A tyrosine on a target helix, offering both an aromatic face and a hydrogen-bonding hydroxyl, marks the site on this DUF2288 domain-containing protein where an 85-residue minibinder is modelled. All structures and effects described here are computed predictions, and real binding may differ.

Target sequence: MSSPQSPEEIKAKLNLETSRIHWHELQTYYARGQVVRVAPELDLLNVAAQLAADNKAQFEHWMSGGQVGEVAPDLARAWYDRNAELWAVVIAPWVLVQDRSGERLH

Starting binder: SNFKELDEIIAKAFGADAGMPIYEKLEEALDKAEDMSIDEVGKKLKKIIEDNRTPEISERTIERFFYYVEVQLKEIEERRKRLAQ

A model of the two together, with the target as the first chain:
């Protein structure tokens, strides 16, 4: 008999569900206003965990700094044109996405 | 039809009580769109949305829907080009 999901189990599931996805696959989510942009300097999994915890103060801080927010239509068009590959995590009904194309290791 | 994805999003974005008048006008426009060019369809849908805005529908929702119409019509146009090869 499995135990109820704990916060730690939820985070582990989110980590396993983090994936690379292409922007063209997210069009319906974006149209419904369900896509959350996460700046590349933030830890995507931590942002997802704070959203799941309903940490409004933390989100307000990130949003005021421009680190978390909606995908502006001009950015969405740019991502569409190149079919951007993004890291994505689902916190229903939200899909958090992060463009990490600028990060490279030698 | 070629507009099935638009039908589904129109229903989800505008099918609630506050959005129903715009939903009905968009669906009517799509029913008549089979003989129109893709550019004409895009202009007509955007005009309907612009003409039927209400305060209950946020500016961001409108902008996202304009984006979605644009990209879906591009997908339809690309499909038509492939079938014409």
């Amino acid at each position: 008999m499995s135990s109820p999901q704990s916060p730690e189990e939820i985070k582990a599931k989110l980590n396993l569900e983090t994936s690379r996805i292409h922007w063209h696959e997210l069009q319906t989510y974006y149209a419904r206003g369900q896509v959350v942009r996460v700046a590349p300097e933030l830890d995507l999994l931590n942002v997802a965990a704070q959203l799941a915890a309903d940490n409004k103060a933390q989100f307000e801080h990130w949003m005021s700094g421009g680190q978390v927010g909606e995908v502006a239509p001009d950015l969405a068009r740019a991502w569409y044109d190149r079919n951007a590959e993004l890291w994505a995590v689902v916190i229903a009904p939200w899909v958090l996405v992060q463009d990490r194309s600028g990060e490279r290791l030698h | 039809s070629n507009f099935k994805e638009l039908d589904e999003i129109i229903a989800k974005a505008f099918g609630a009580d506050a959005g129903m008048p715009i939903y009905e006008k968009l669906e009517e426009a799509l029913d008549k769109a089979e003989d129109m060019s893709i550019d004409e369809v895009g202009k007509k849908l955007k005009k309907i949305i612009e003409d039927n805005r209400t305060p209950e529908i946020s500016e961001r929702t409108i902008e996202r829907f304009f984006y979605y119409v644009e990209v879906q019509l591009k997908e339809i146009e690309e499909r038509r080009k492939r079938l014409a090869q």

The starting binder engages mainly through helix 4. Its Y67 lies among target Q27, Y30, A76, R77 and Y80, while its V71 and E75 also meet Y80, the tyrosine that marks the site. Binder R60 and R64 form salt bridges with target E70, and the binder's own E70 pairs with target R77.

## Candidate 1

D51→E and R60→K together may render the binder more potent than the starting design, according to the prediction. In helix 4, R60 forms a salt bridge with target E70, whereas K60 only grazes it. Position 51, in helix 3, has no stable target contact either way, and binder I9 loses target A31. These contacts do not explain the gain. Both replacements are carried forward in the running best.

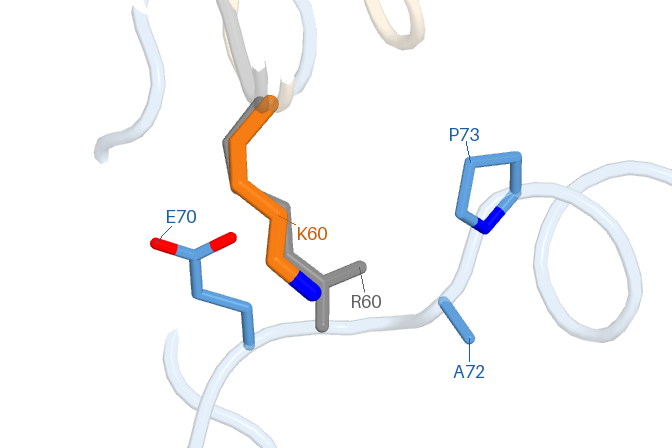
R60→K beside target E70, A72 and P73, with the old side chain gray, the new one orange and target residues blue. The close-ups each come from a single predicted structure, whose polar contacts are dashed; only those that persist from model to model count as bonds in the text.

## Candidate 2

R64→F, Y67→L and Y68→W are flagged for a large predicted affinity loss. In the running best, R64 hydrogen-bonds to the backbone of target Y30 and A31, Y67 hydrogen-bonds to target W23 and Q27, and Y68 rests on Q27 and A31. The variant cannot be placed reliably, plausibly because phenylalanine and leucine side chains cannot supply those hydrogen bonds.

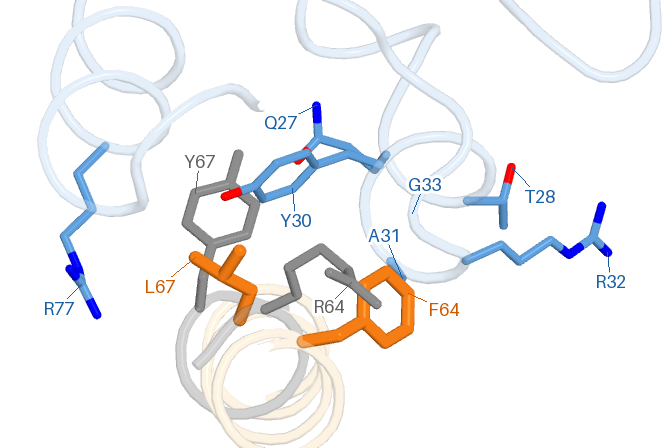
R64→F and Y67→L overlaid on the earlier pose, near target Q27, Y30, A31 and R77.

## Candidate 3

With Y68→K and V71→S in place, predicted binding falls sharply. These helix 4 positions ordinarily cover target Q27 and A31 (from Y68) and target Y80 (from V71). No dependable pose emerges for the variant. A flexible cation and a small polar group probably cover these surfaces less well than a ring and a branched hydrocarbon.

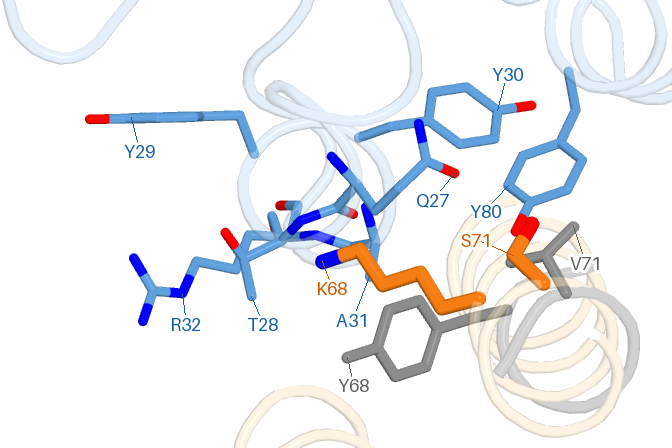
Y68→K and V71→S overlaid on the earlier pose, near target Q27, A31 and Y80.

## Candidate 4

The variant with R64→N, Y67→F and A84→K seems, as modelled, to bind far less strongly than the running best. Its position on the target is uncertain. Asparagine lacks the reach and charge that link R64 to target E70, and phenylalanine lacks the hydroxyl available for bonding to target W23 and Q27. Either loss could matter, while binder A84, at the end of helix 4, has no lasting contact to lose.

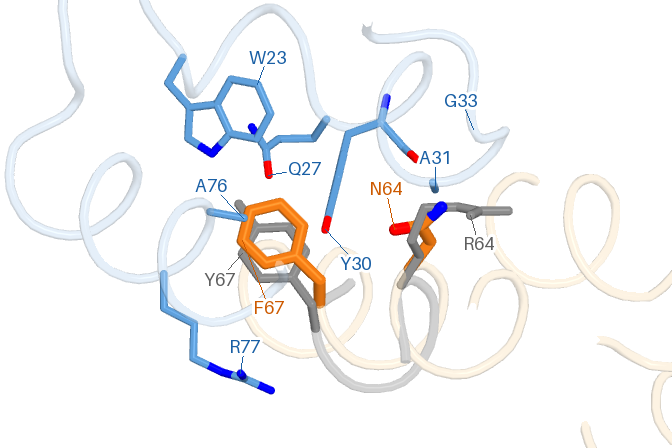
Y67→F and R64→N overlaid on the earlier pose, near target W23, Q27, Y30 and A31.

## Candidate 5

If R64→I and E70→M are applied to the binder, binding is expected to drop steeply. The original residues form complementary salt bridges, binder R64 with target E70 and binder E70 with target R77. Neither nonpolar replacement can do so, and no reliable complex results, suggesting that charge pairing helps position helix 4.

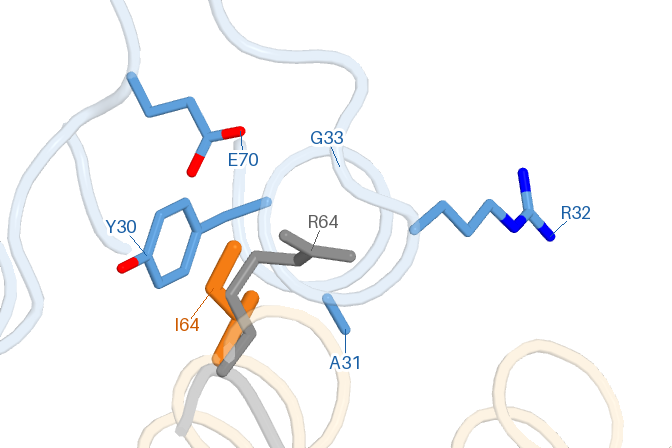
R64→I overlaid on the earlier pose, near target Y30, A31 and E70.

## Candidate 6

Y67→F and Y68→G may leave the binder much less potent than the running best in predicted binding. Position 67 keeps its ring but loses its hydroxyl, and position 68 loses the side chain that lies against target Q27 and A31. Glycine may also loosen helix 4. The pose is unresolved, and the two effects cannot be separated.

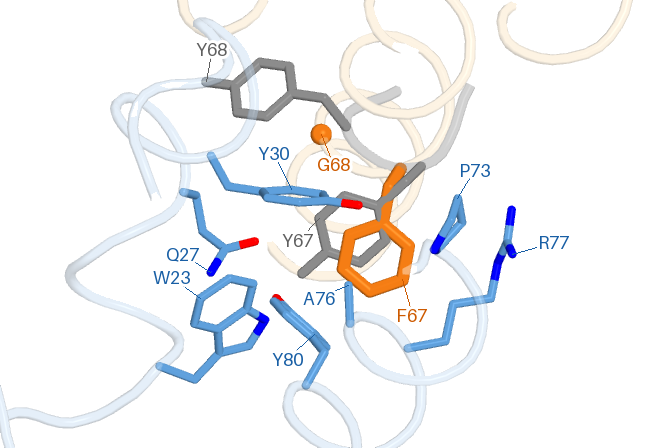
Y67→F and Y68→G overlaid on the earlier pose, near target W23, Q27, Y30 and Y80.

## Candidate 7

For binder E70→L, V71→L and E75→P, the prediction flags a large affinity loss. Before replacement, binder E70 pairs with target R77, while V71 and E75 hold target Y80 through packing and hydrogen bonds. The variant has no trustworthy placement. Both carboxylates are gone, and proline probably distorts helix 4 next to target Y80.

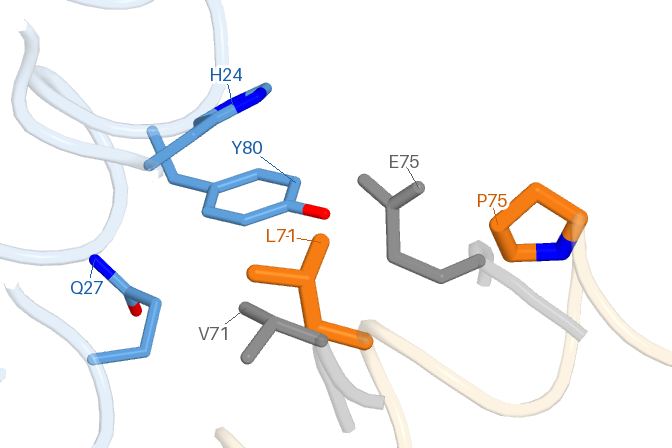
V71→L and E75→P overlaid on the earlier pose, near target H24, Q27 and Y80.

## Candidate 8

With E63→G, Y67→I and Q72→F in helix 4, computed binding falls a long way. In the running best, E63 leans on target P73 and Q72 only brushes target Q27, whereas Y67 is extensively engaged. New contacts cannot be assigned with confidence. Losing the tyrosine's ring and hydroxyl is a likely cause, although the other replacements may contribute.

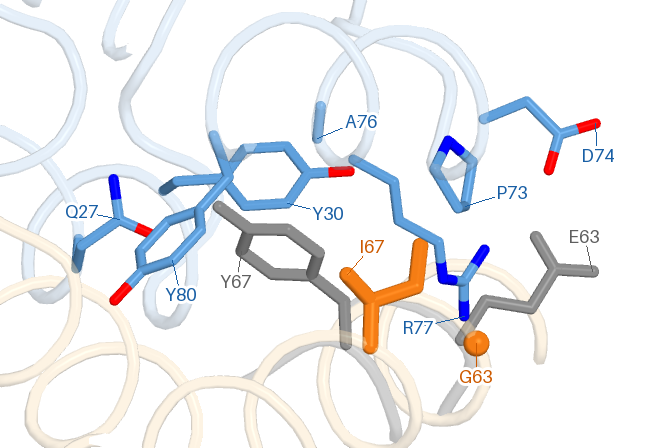
Y67→I and E63→G overlaid on the earlier pose, near target Q27, Y30, P73 and Y80.

## Candidate 9

The variant with I57→V and K60→N appears, in the prediction, to bind about as strongly as the running best. Binder loop position 57 makes no consistent contact, and N60, like K60, only skims target E70, which fits the level result. Elsewhere, binder E5 and E8 gain salt bridges to target R32 and binder I9 regains target A31, without net benefit. Neither replacement is kept.

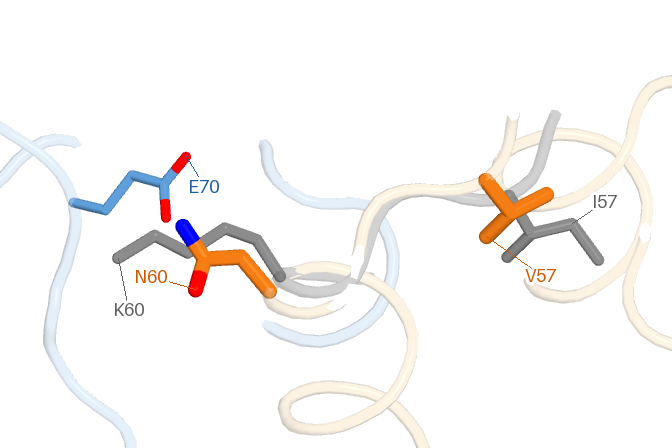
K60→N and I57→V, shown with target E70.

## Candidate 10

If K12→S, R64→F and V71→I are applied, modelled binding goes down markedly. K12, in helix 1, has only marginal contact with target R32, but R64 bonds to the target backbone and target E70, and V71 sits against target Y80. No clear binding mode remains. Removing the arginine may be the main cost, though it is again not isolated.

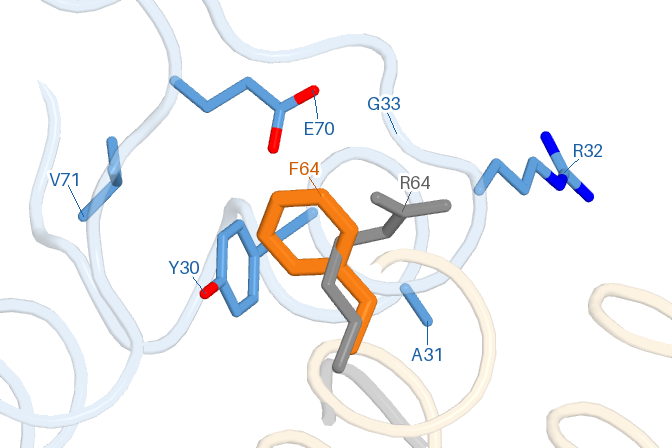
R64→F overlaid on the earlier pose, near target Y30, A31, G33 and E70.

## Candidate 11

A18→L, K60→M and E63→D are predicted to render the binder far more potent than the running best. M60 packs against target E70 and P73, where lysine made little contact. D63 keeps the contact with P73 and adds a salt bridge to target R77, despite the like charge of target D74 nearby. L18, in helix 2, has no persistent target contact, just as A18 had none.

The pose also shifts, and binder E5 gains a salt bridge to target K56 while approaching the acidic target D54. In this arrangement, helix 1 sets L6 against target L51 and F59, I10 against F59 and W94, and F14 against V36. Methionine's flexible nonpolar chain plausibly suits the proline ring, but no single replacement can be credited. All three enter the running best.

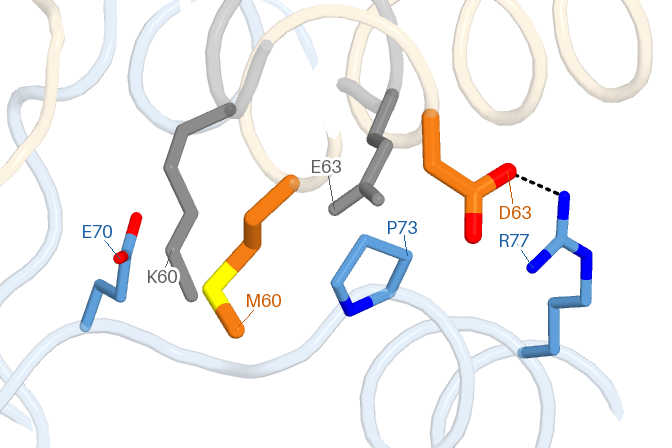
E63→D and K60→M beside target E70, P73 and R77.

## Candidate 12

Binder K4→R and E70→K are flagged for a large loss of computed affinity. K4, in the N-terminal loop, lies against target A52 and D54, and binder E70 pairs with target R77. Neither new residue holds a contact, and binder E5 and L6 lose packing against target K56 and N55, respectively. Repulsion between K70 and target R77 is a reasonable explanation.

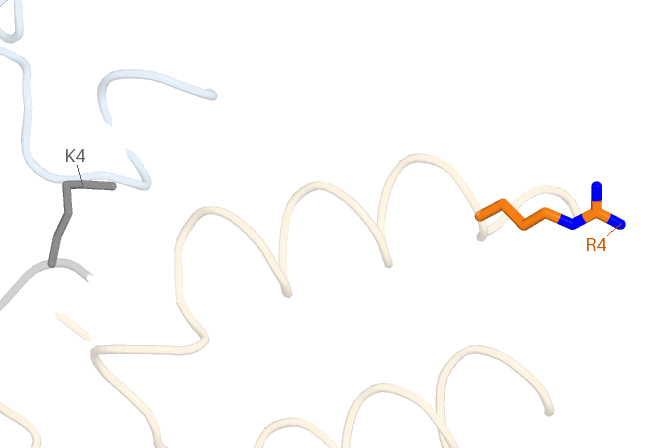
K4→R with the old binder overlaid on the new pose and no target residue within drawing range.

## Candidate 13

With Y23→D, D63→Y and E75→Y in place, predicted binding declines steeply. In helix 2, D23 trades the tyrosine's packing on target A31 and R32, and its hydrogen bond to R32, for a salt bridge to R32. Y63 loses the bridge to target R77 and scarcely reaches P73, while Y75 loses the hydrogen bond to target Y80. Binder M20 and M60 also lose their packing. Gains elsewhere, including binder F65 against target A31, apparently do not compensate.

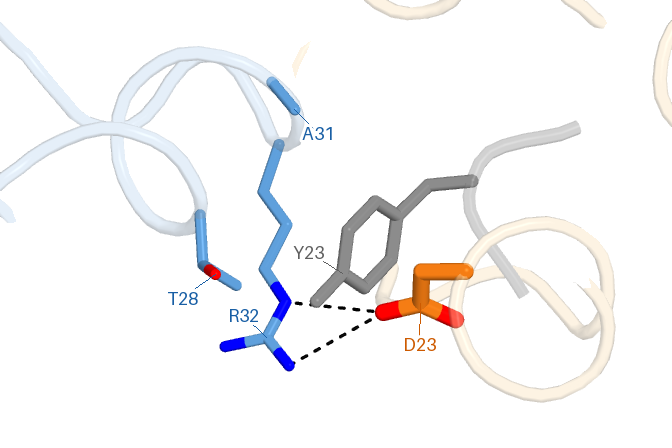
Y23→D beside target T28, A31 and R32.

## Candidate 14

The variant with F14→R and D63→L seems, by computation, to bind much more weakly than the running best. F14, in helix 1, covers target V36, G69 and E70, but R14 finds no stable partner, suggesting that this patch suits a ring more than a charge. L63 cannot pair with target R77 and only grazes P73. Binder E5, L6 and A11 lose contacts too.

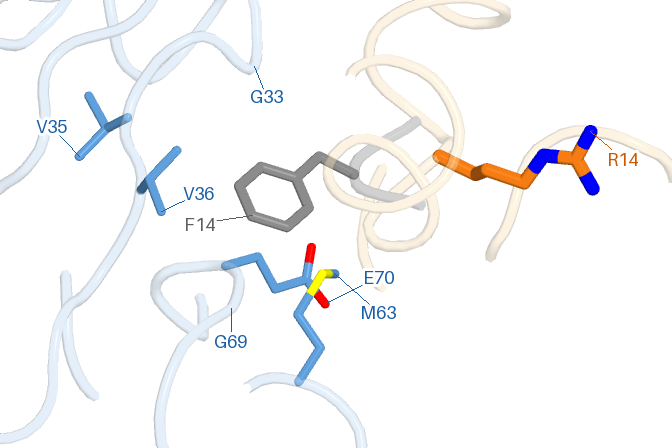
F14→R beside target V36, M63, G69 and E70.

## Candidate 15

If L6→K and F14→W are applied to helix 1, binding is expected to go down. K6 gains a salt bridge to target D54 and a hydrogen bond to the backbone of target L51, but gives up leucine's packing on N55, K56 and F59. W14 keeps the phenylalanine's contacts and also reaches target W94, which binder A11 releases. Lost nonpolar packing at position 6 may outweigh the new polar bonds, although the larger ring could also carry a cost.

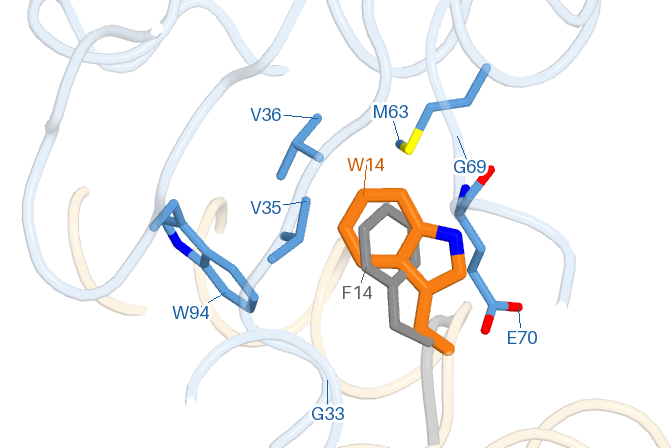
F14→W beside target V36, G69, E70 and W94.

## Candidate 16

K4→A, L6→D and M60→Y may make the binder far less potent than the running best, as modelled. The complex is too uncertain to yield new contacts. Aspartate would put a negative charge beside target D54 and the nonpolar L51 and F59, and alanine would offer less surface to target A52. Tyrosine may also fit less readily than methionine against target E70 and P73.

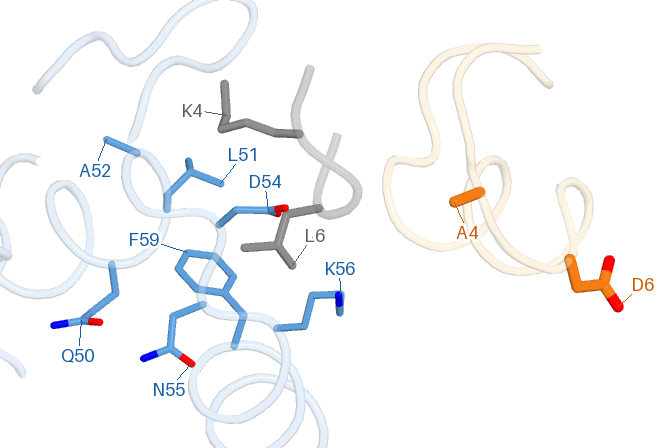
L6→D and K4→A overlaid on the earlier pose, near target L51, A52, D54 and F59.

## Candidate 17

For K4→R and K74→E, the prediction flags essentially no change in affinity. R4 keeps the contacts with target A52 and D54 and adds a hydrogen bond to the backbone of target A92. In helix 4, E74 exchanges faint contact with target Y80 and D81 for a salt bridge to R77, while binder V71 loses target Q27. Neither replacement is retained. The tolerance of R4 here points to E70→K as the likelier cause of the loss in candidate 12.

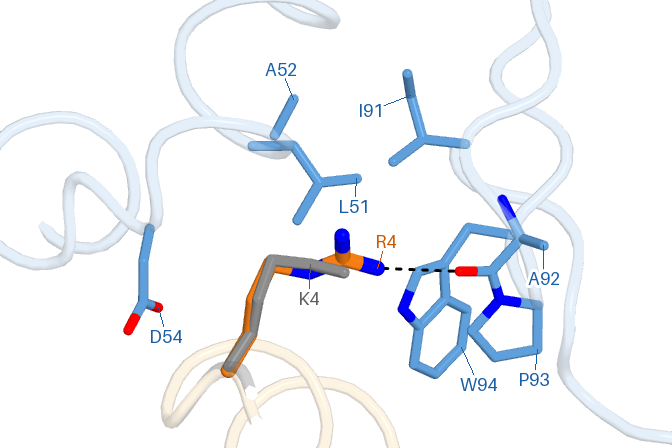
K4→R beside target A52, D54, A92 and W94.

## Candidate 18

With Y68→R and V71→L in place, computed binding drops sharply. In the running best, Y68 spreads across target Q27, T28 and A31, and V71 fits against Q27 and Y80. The variant settles into no convincing pose. Arginine may substitute poorly for the ring, and leucine may have an unsuitable shape for the space valine occupies.

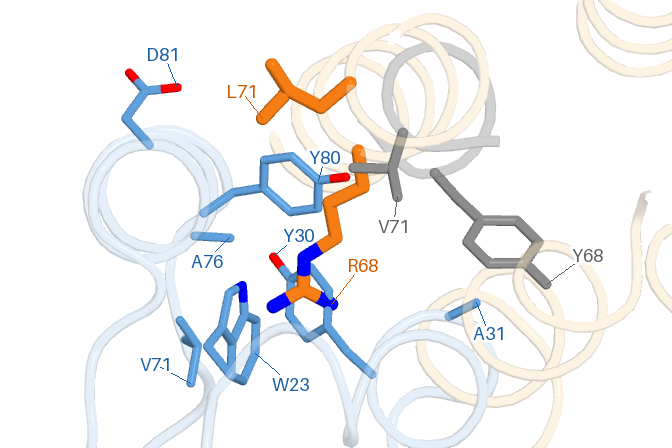
Y68→R and V71→L overlaid on the earlier pose, near target Y30, A31 and Y80.

## Candidate 19

If L6→A, A13→F and R64→S are applied, binding is predicted to go down greatly. Alanine shortens the side chain that meets target L51 and F59, and serine cannot reproduce arginine's salt bridge to target E70. F13 adds bulk where helix 1 only brushes target M63 and E70. The pose is indeterminate, perhaps because anchors on two helices are weakened at once.

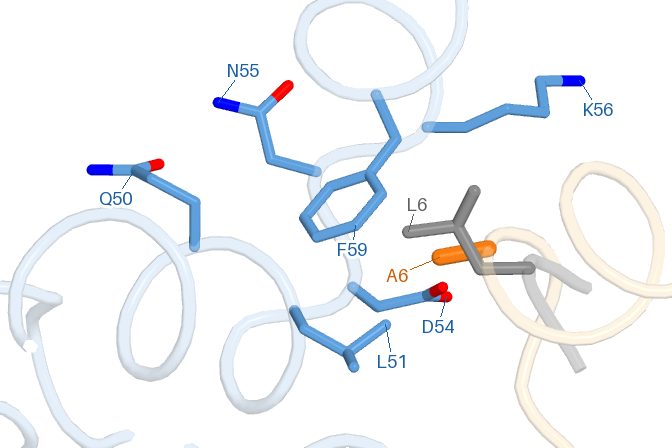
L6→A beside target L51, D54, K56 and F59.

## Overall design and target preferences

Candidate 11 is the best design overall, with predicted binding far stronger than that of the start. Its net replacements are A18→L, D51→E, R60→M (by way of lysine) and E63→D, and its modelled interface is confident.

Final binder: SNFKELDEIIAKAFGADLGMPIYEKLEEALDKAEDMSIDEVGKKLKKIIEENRTPEISEMTIDRFFYYVEVQLKEIEERRKRLAQ

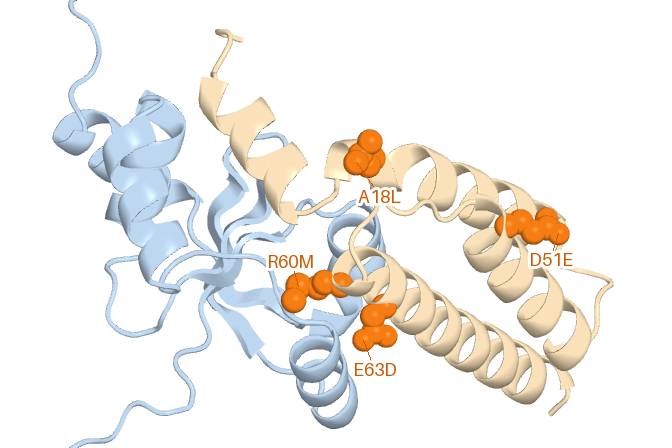
The whole final complex, with the target pale blue, the binder pale orange and side chains that differ from the start as orange spheres.

The predictions favor a helix 4 that combines hydrogen bonding with close packing. Arginine at 64 links the backbone of target Y30 and A31 with target E70, tyrosine at 67 bonds to target W23 and Q27, and tyrosine at 68 and valine at 71 cover the adjoining surface. Acidic side chains at binder 63 and 70 pair with target R77, glutamate at 75 bonds to target Y80, and methionine at 60 lies on target P73. Beyond helix 4, they favor leucine at 6 against target L51 and F59, phenylalanine at 14 over target V36, and tyrosine at 23 against target A31 and R32.

The predictions disfavor removing the polar groups at binder 64 and 67, reversing the charge at 70, putting charges at the packing positions 6, 14, 23 and 68, and introducing glycine or proline into helix 4. Extra salt bridges at the rim bring no evident advantage. Because every candidate combines replacements, these preferences for individual positions remain inferences.